User: The target is an HTH LysR-type domain-containing protein from Phyllobacteriaceae.

Target sequence: MDMIEAMKVAVAVARHNSFSSASRDLRLSAASVSRIVADLEADLGVRLFNRTTRQINLTDAGMEFVQKSTCLLEELDLMRSAVRERHDTPAASSTSPA

Starting antibody Fv, with heavy (HC) and light (LC) chains each numbered sequentially: VH: QVQLVQSGAEVKKPGSSVKVSCKASGYYLLFIYIHWVRQAPGQGLEWMGWITFNSGRKQYNEKFKGRVTITADKSTSTAYMELSSLRSEDTAVYYCARDDVFTWYWGQGTTVTVSS VL: DIQMTQSPSSLSASVGDRVTITCKASQNISNRLAWYQQKPGKAPKSLISSANHLLSGVPSRFSGSGSGTDFTLTISSLQPEDFATYFCQQIFNLDATFGQGTKVEIK

Model: All structures and binding effects here are computed predictions, not measurements.

User: Does threonine in place of HC Leu30 make binding tighter or looser?

Model: Tighter, by prediction. In CDR-H1, leucine rests against target Lys8, whereas threonine meets target Leu73, and LC His53 loses contact with target Met63. A smaller, more polar side chain may suit this partly charged surface. This becomes the baseline.

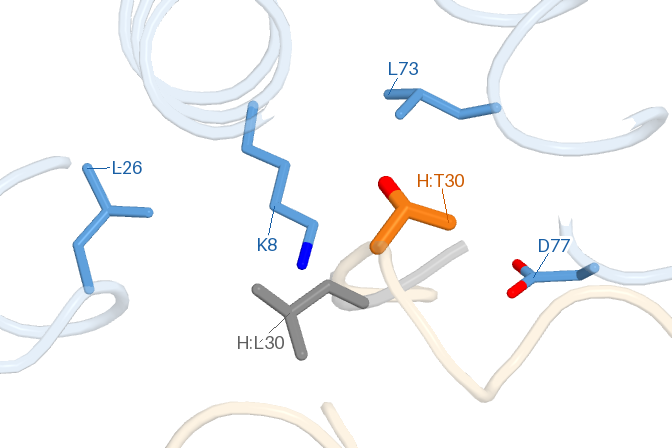
Threonine in place of HC Leu30 near target Lys8 and Leu73, with the old side chain gray, the new orange and target residues blue. These views use one predicted model apiece and draw its polar contacts as dashes; only those that persist from model to model count as bonds in the text.

User: Does tyrosine in place of HC Arg98 improve binding, or is it a liability?

Model: It is a large predicted liability. This CDR-H3 arginine forms a salt bridge with target Glu74, and the variant has no reliable placement. Tyrosine is neutral, so the missing charge pairing is a likely cause.

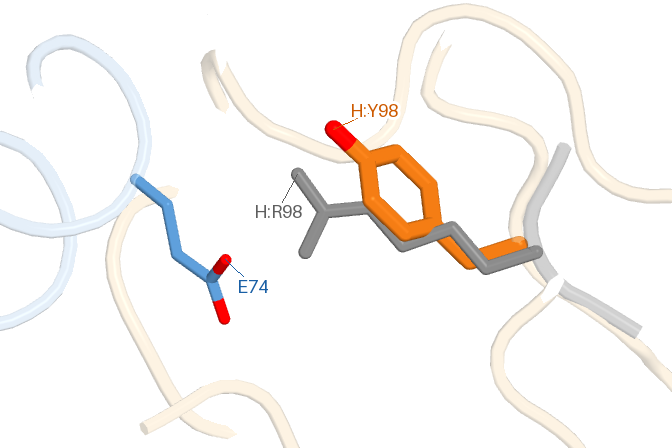
Tyrosine in place of HC Arg98, overlaid on the baseline pose beside target Glu74.

User: Do threonine in place of HC Tyr28, glycine in place of HC Tyr33 and leucine in place of HC Asp99 help?

Model: No, predicted binding is far worse, with no dependable pose. In the baseline, Tyr28 contacts target Asp77 and Arg80, Tyr33 hydrogen-bonds to target His16 and Asp25, and Asp99 pairs with target Arg15. Disrupting any of these could be responsible.

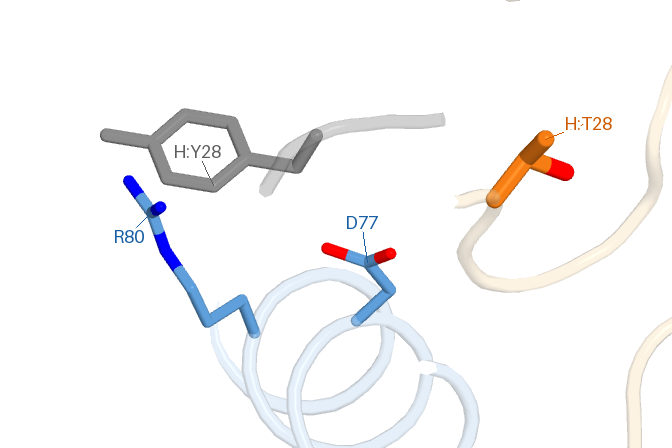
Threonine in place of HC Tyr28, overlaid on the baseline pose near target Asp77 and Arg80.

User: Is binding tighter or looser with arginine in place of HC Gly26 and tryptophan in place of LC Ser30?

Model: It is modelled as tighter. Both original residues only graze the target. Arginine now lies against target Leu78 and tryptophan covers target Gln55 and Asn57, although HC Tyr28 loses a backbone hydrogen bond to target Asp77. Added contact surface may explain the gain, and both edits enter the baseline.

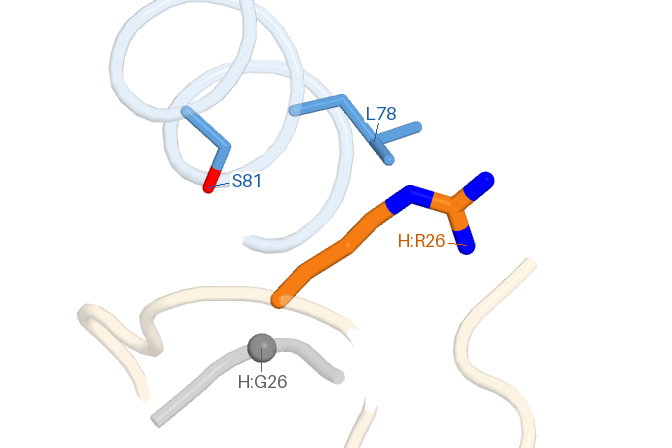
Arginine in place of HC Gly26 near target Leu78 and Ser81, with the old binder overlaid on the new pose.

User: Is proline in place of HC Val101 an improvement or a liability?

Model: A predicted liability. This CDR-H3 valine sits against target Ala14, Arg15 and Val66, and proline keeps only Val66. Its constrained ring probably fits less well, despite a new hydrogen bond between LC His53 and target Gln67.

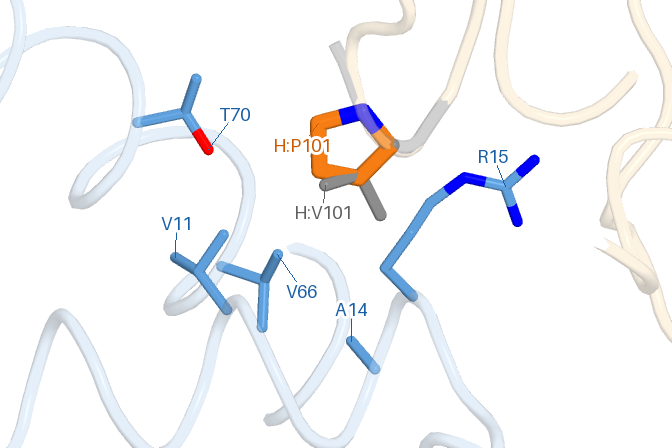
Proline in place of HC Val101 near target Ala14, Arg15 and Val66.

User: Do asparagine in place of HC Tyr33 and tryptophan in place of LC Ser50 strengthen binding?

Model: No, computed binding falls sharply. Asparagine loses tyrosine's hydrogen bonds to target His16 and Asp25, perhaps because it is too short. Tryptophan reaches target Leu58 and Met63, but HC Phe102 loses that leucine, suggesting the rings compete for space.

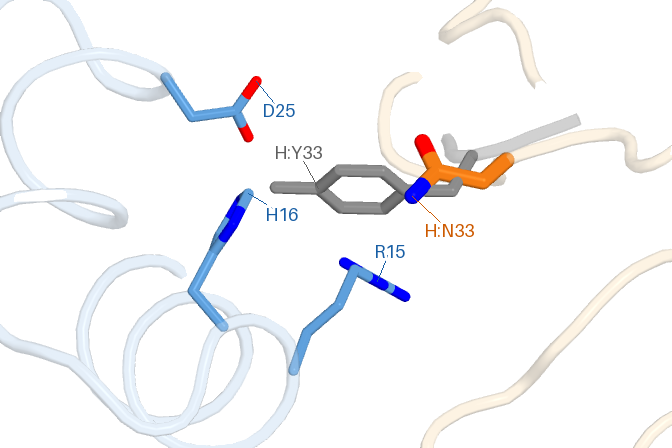
Asparagine in place of HC Tyr33 near target Arg15, His16 and Asp25.

User: Does proline in place of HC Val101, with arginine in place of LC Phe92, tighten or loosen binding?

Model: It is predicted to loosen it greatly, and no clear pose emerges. Phe92, in CDR-L3, lies against target Asn17 and Gln55 in the baseline. Proline is already unfavorable alone, and this round cannot show what arginine does without it.

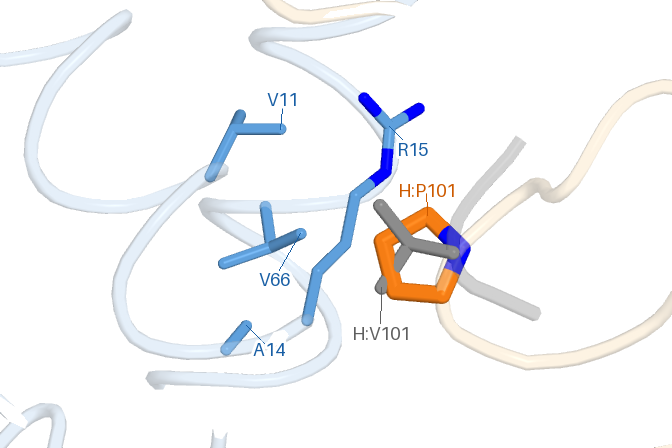
Proline in place of HC Val101 near target Val11, Ala14, Arg15 and Val66.

User: Does lysine in place of LC Asn31 help or hurt?

Model: Neither; it is predicted to be neutral. Asparagine skims target Met63, while lysine settles against it and forms a salt bridge with target Asp60. The cost of desolvating and ordering lysine may cancel the benefit. The baseline keeps asparagine.

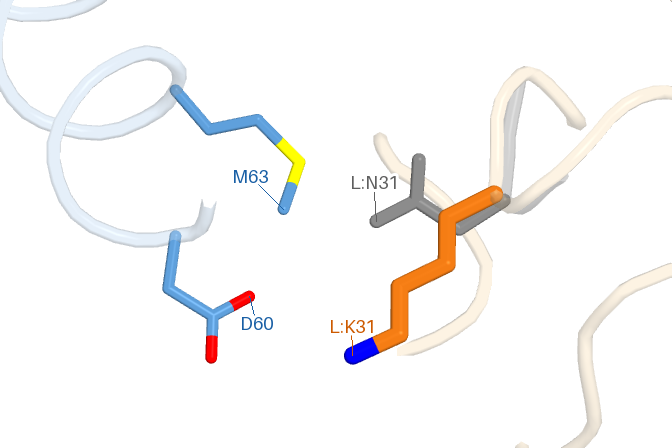
Lysine in place of LC Asn31 near target Asp60 and Met63.

User: Is binding better with isoleucine in place of HC Thr30 and asparagine in place of HC Asp99?

Model: No, it is expected to be much worse. Isoleucine gives up the contact with target Leu73, and asparagine loses the salt bridge to target Arg15. Asparagine resembles aspartate but lacks its charge, a plausible cause, though the edits are not separated.

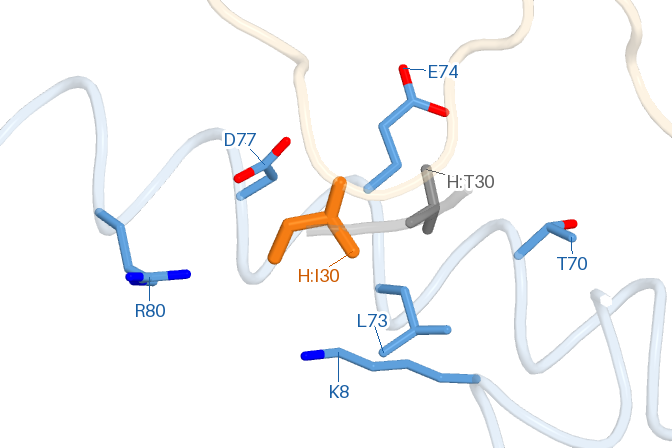
Isoleucine in place of HC Thr30 near target Lys8, Leu73 and Asp77.

User: Tighter or looser with leucine in place of HC Phe31, asparagine in place of HC Tyr33 and tryptophan in place of LC Ser50?

Model: Far looser, as modelled. Position 31 trades target Ala12, Asp25 and Leu26 for Lys8 and a backbone hydrogen bond to Arg15. Tyrosine's hydrogen bonds vanish again, and tryptophan again contacts target Leu58 while HC Phe102 loses it. Each edit may contribute.

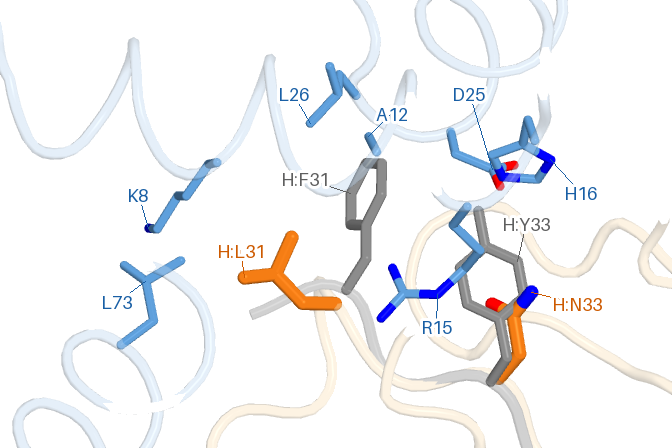
Leucine in place of HC Phe31 and asparagine in place of HC Tyr33 near target Lys8, Arg15 and Asp25.

User: Are phenylalanine in place of HC Asp100 and glycine in place of HC Trp104 a benefit or a liability?

Model: A severe predicted liability, leaving the pose uncertain. Asp100 only brushes target Thr70 and Trp104 makes no consistent contact, so the contacts do not explain it. These residues might support the shape of CDR-H3.

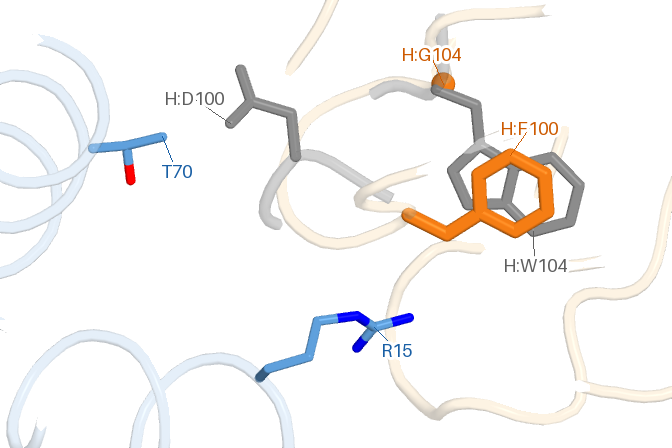
Phenylalanine in place of HC Asp100 and glycine in place of HC Trp104, overlaid on the baseline pose near target Arg15 and Thr70.

User: Do valine in place of HC Leu29, arginine in place of LC His53 and arginine in place of LC Phe92 help?

Model: Yes, predicted binding goes up. Arg53 hydrogen-bonds to target Gln67, where histidine has no lasting contact. Arg92 keeps the backbone hydrogen bonds to target Arg15 and Asn17 but loses phenylalanine's packing, and valine largely withdraws from target Asp77 and Arg80. HC Ser55 also gains contacts with target Asp25 and Arg27. The new polar contacts may outweigh the lost packing, though no edit is isolated. All three join the baseline.

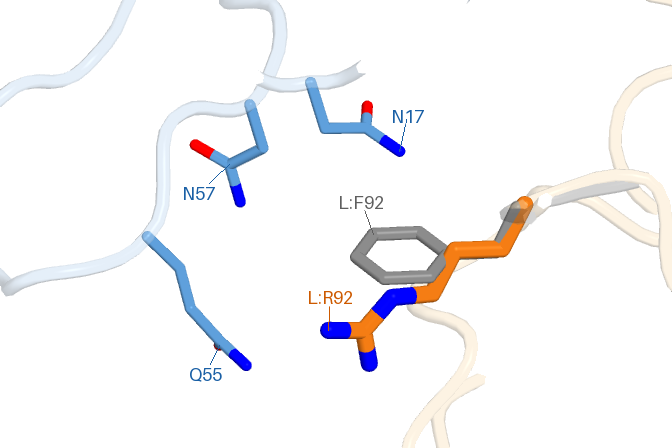
Arginine in place of LC Phe92 near target Asn17, Gln55 and Asn57.

User: Do leucine in place of HC Phe31 and tryptophan in place of LC Ser50 tighten or loosen binding?

Model: They loosen predicted binding greatly, even with HC Tyr33 intact. Leucine keeps target Lys8 but loses Val11. Tryptophan adds packing against target Leu58 and Met63, yet hydrogen bonds from HC Val2 to target Glu74 and HC Thr30 to target Asp77 disappear. The pair may disturb the wider fit.

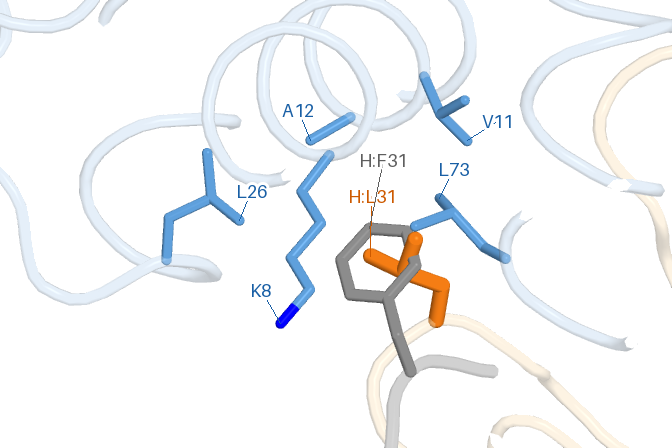
Leucine in place of HC Phe31 near target Lys8, Val11 and Ala12.

User: Do tryptophan in place of HC Tyr33, asparagine in place of HC Arg98 and serine in place of HC Phe102 help or hurt?

Model: They hurt badly in the prediction, which finds no trustworthy pose. They remove the hydroxyl suited to target His16 and Asp25, the charge facing target Glu74, and the ring covering target Leu58, Met63, Val66 and Gln67. Any of these losses could matter.

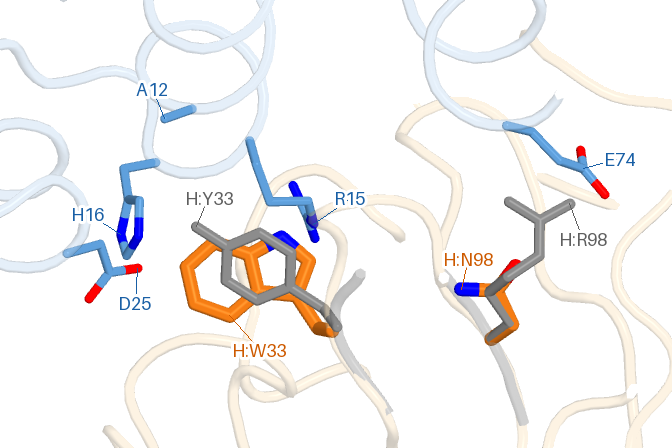
Tryptophan in place of HC Tyr33 and asparagine in place of HC Arg98, overlaid on the baseline pose near target His16, Asp25 and Glu74.

User: Is binding better with tyrosine in place of HC Arg57, proline in place of HC Val101 and glycine in place of HC Trp104?

Model: No, it is computed to be far worse, with the placement unresolved. Arg57's salt bridge to target Asp25 is no longer possible, and proline and glycine may distort CDR-H3, where valine normally meets target Ala14, Arg15 and Val66.

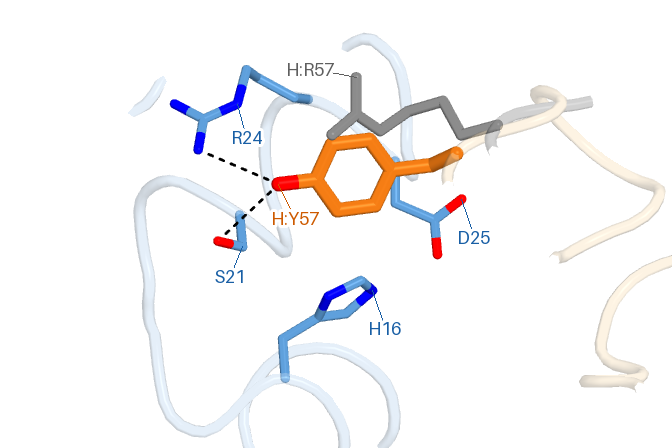
Tyrosine in place of HC Arg57 near target Arg24 and Asp25.

User: Tighter or looser with asparagine in place of LC Arg32?

Model: Much looser, by prediction. Despite lying near the positive target Arg15, this CDR-L1 arginine hydrogen-bonds to target Asn17 and the backbone of target Ala14. Asparagine merely grazes target Asn57, the binder shifts, and LC Trp30 loses target Asn17. Arginine's reach appears to hold this region together.

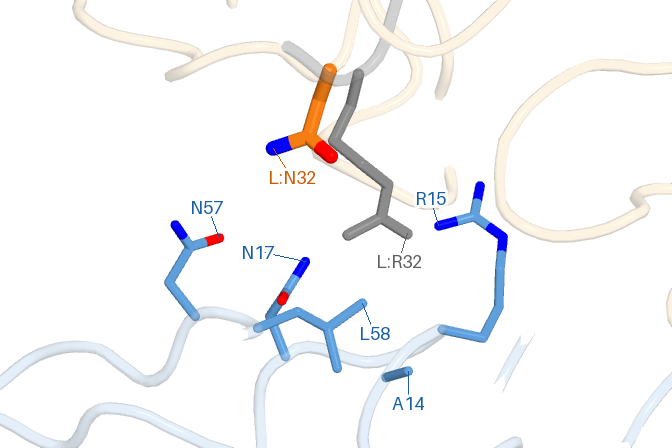
Asparagine in place of LC Arg32 near target Ala14, Asn17 and Asn57.

User: Is tyrosine in place of HC Arg57, alone, an improvement or a liability?

Model: Neither; predicted binding is about the same. This CDR-H2 position loses its salt bridge to target Asp25, but swaps a like-charge approach to target Arg24 for a hydrogen bond and gains packing against target His16. These changes may balance, which points to the CDR-H3 edits in the earlier combination. The baseline keeps arginine.

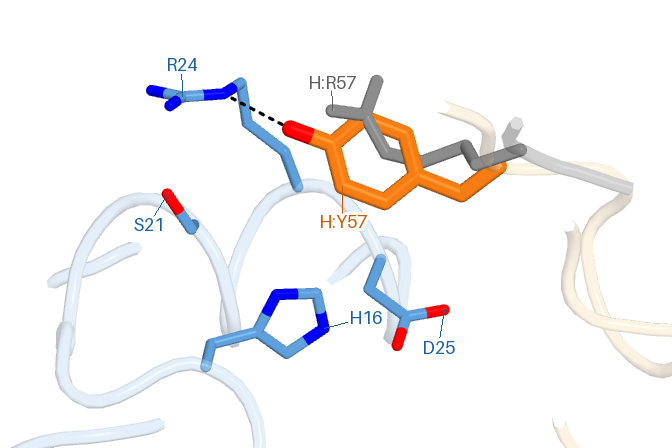
Tyrosine in place of HC Arg57 near target His16, Arg24 and Asp25.

User: Do tyrosine in place of HC Asp99, aspartate in place of LC Arg32 and aspartate in place of LC Asn93 help?

Model: No, expected binding is far worse, with no credible pose. All three original residues surround target Arg15. Losing Asp99's salt bridge and Arg32's hydrogen bonds probably costs more than the new negative charges offer.

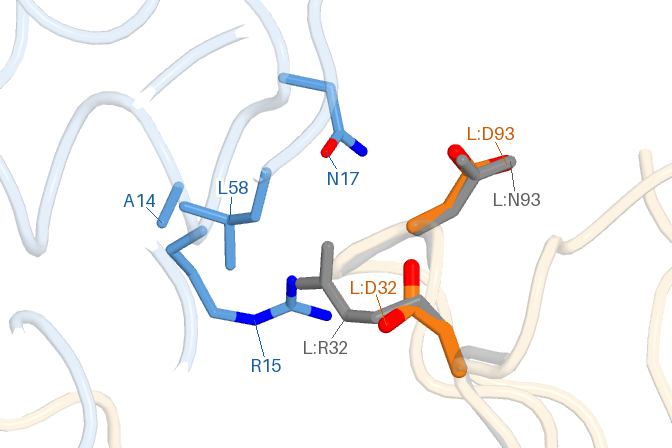
Aspartate in place of both LC Arg32 and LC Asn93, overlaid on the baseline pose near target Ala14, Arg15 and Asn17.

User: Which design is best overall?

Model: The current baseline, carrying HC Arg26, Val29 and Thr30 with LC Trp30, Arg53 and Arg92. It is predicted to bind far better than the start, with moderate confidence in its interface.

Final sequence: VH: QVQLVQSGAEVKKPGSSVKVSCKASRYYVTFIYIHWVRQAPGQGLEWMGWITFNSGRKQYNEKFKGRVTITADKSTSTAYMELSSLRSEDTAVYYCARDDVFTWYWGQGTTVTVSS VL: DIQMTQSPSSLSASVGDRVTITCKASQNIWNRLAWYQQKPGKAPKSLISSANRLLSGVPSRFSGSGSGTDFTLTISSLQPEDFATYFCQQIRNLDATFGQGTKVEIK

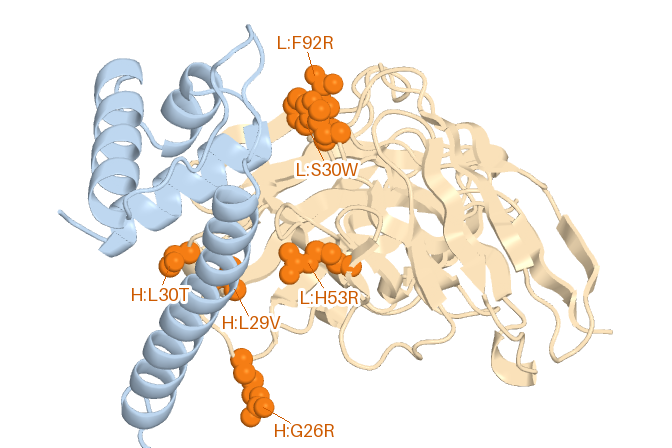
The final complex, with the target pale blue, the binder pale orange and side chains changed from the start as orange spheres.

User: What does this target want from a binder?

Model: The predictions favor a binder that surrounds target Arg15 and extends across the neighboring helical surface. Single edits give the clearest support for a positive HC Arg98 facing target Glu74, a long hydrogen-bond donor at LC 32, valine over proline at HC 101, and a small polar threonine at HC 30, which ends up hydrogen-bonded to target Asp77.

Combined edits suggest keeping the negative HC Asp99 against target Arg15, the hydrogen-bonding HC Tyr33, and the rings of HC Phe31 and Phe102 on hydrophobic patches. Predicted gains accompany a broad aromatic at LC 30 and an arginine at LC 53 reaching target Gln67. HC 57 tolerates tyrosine, and LC 31 lysine.

The predictions disfavor shortening LC Arg32, removing the CDR-H3 salt bridges or putting proline at HC 101. Tryptophan at LC 50 and glycine at HC 104 also look best avoided, though neither is tried alone.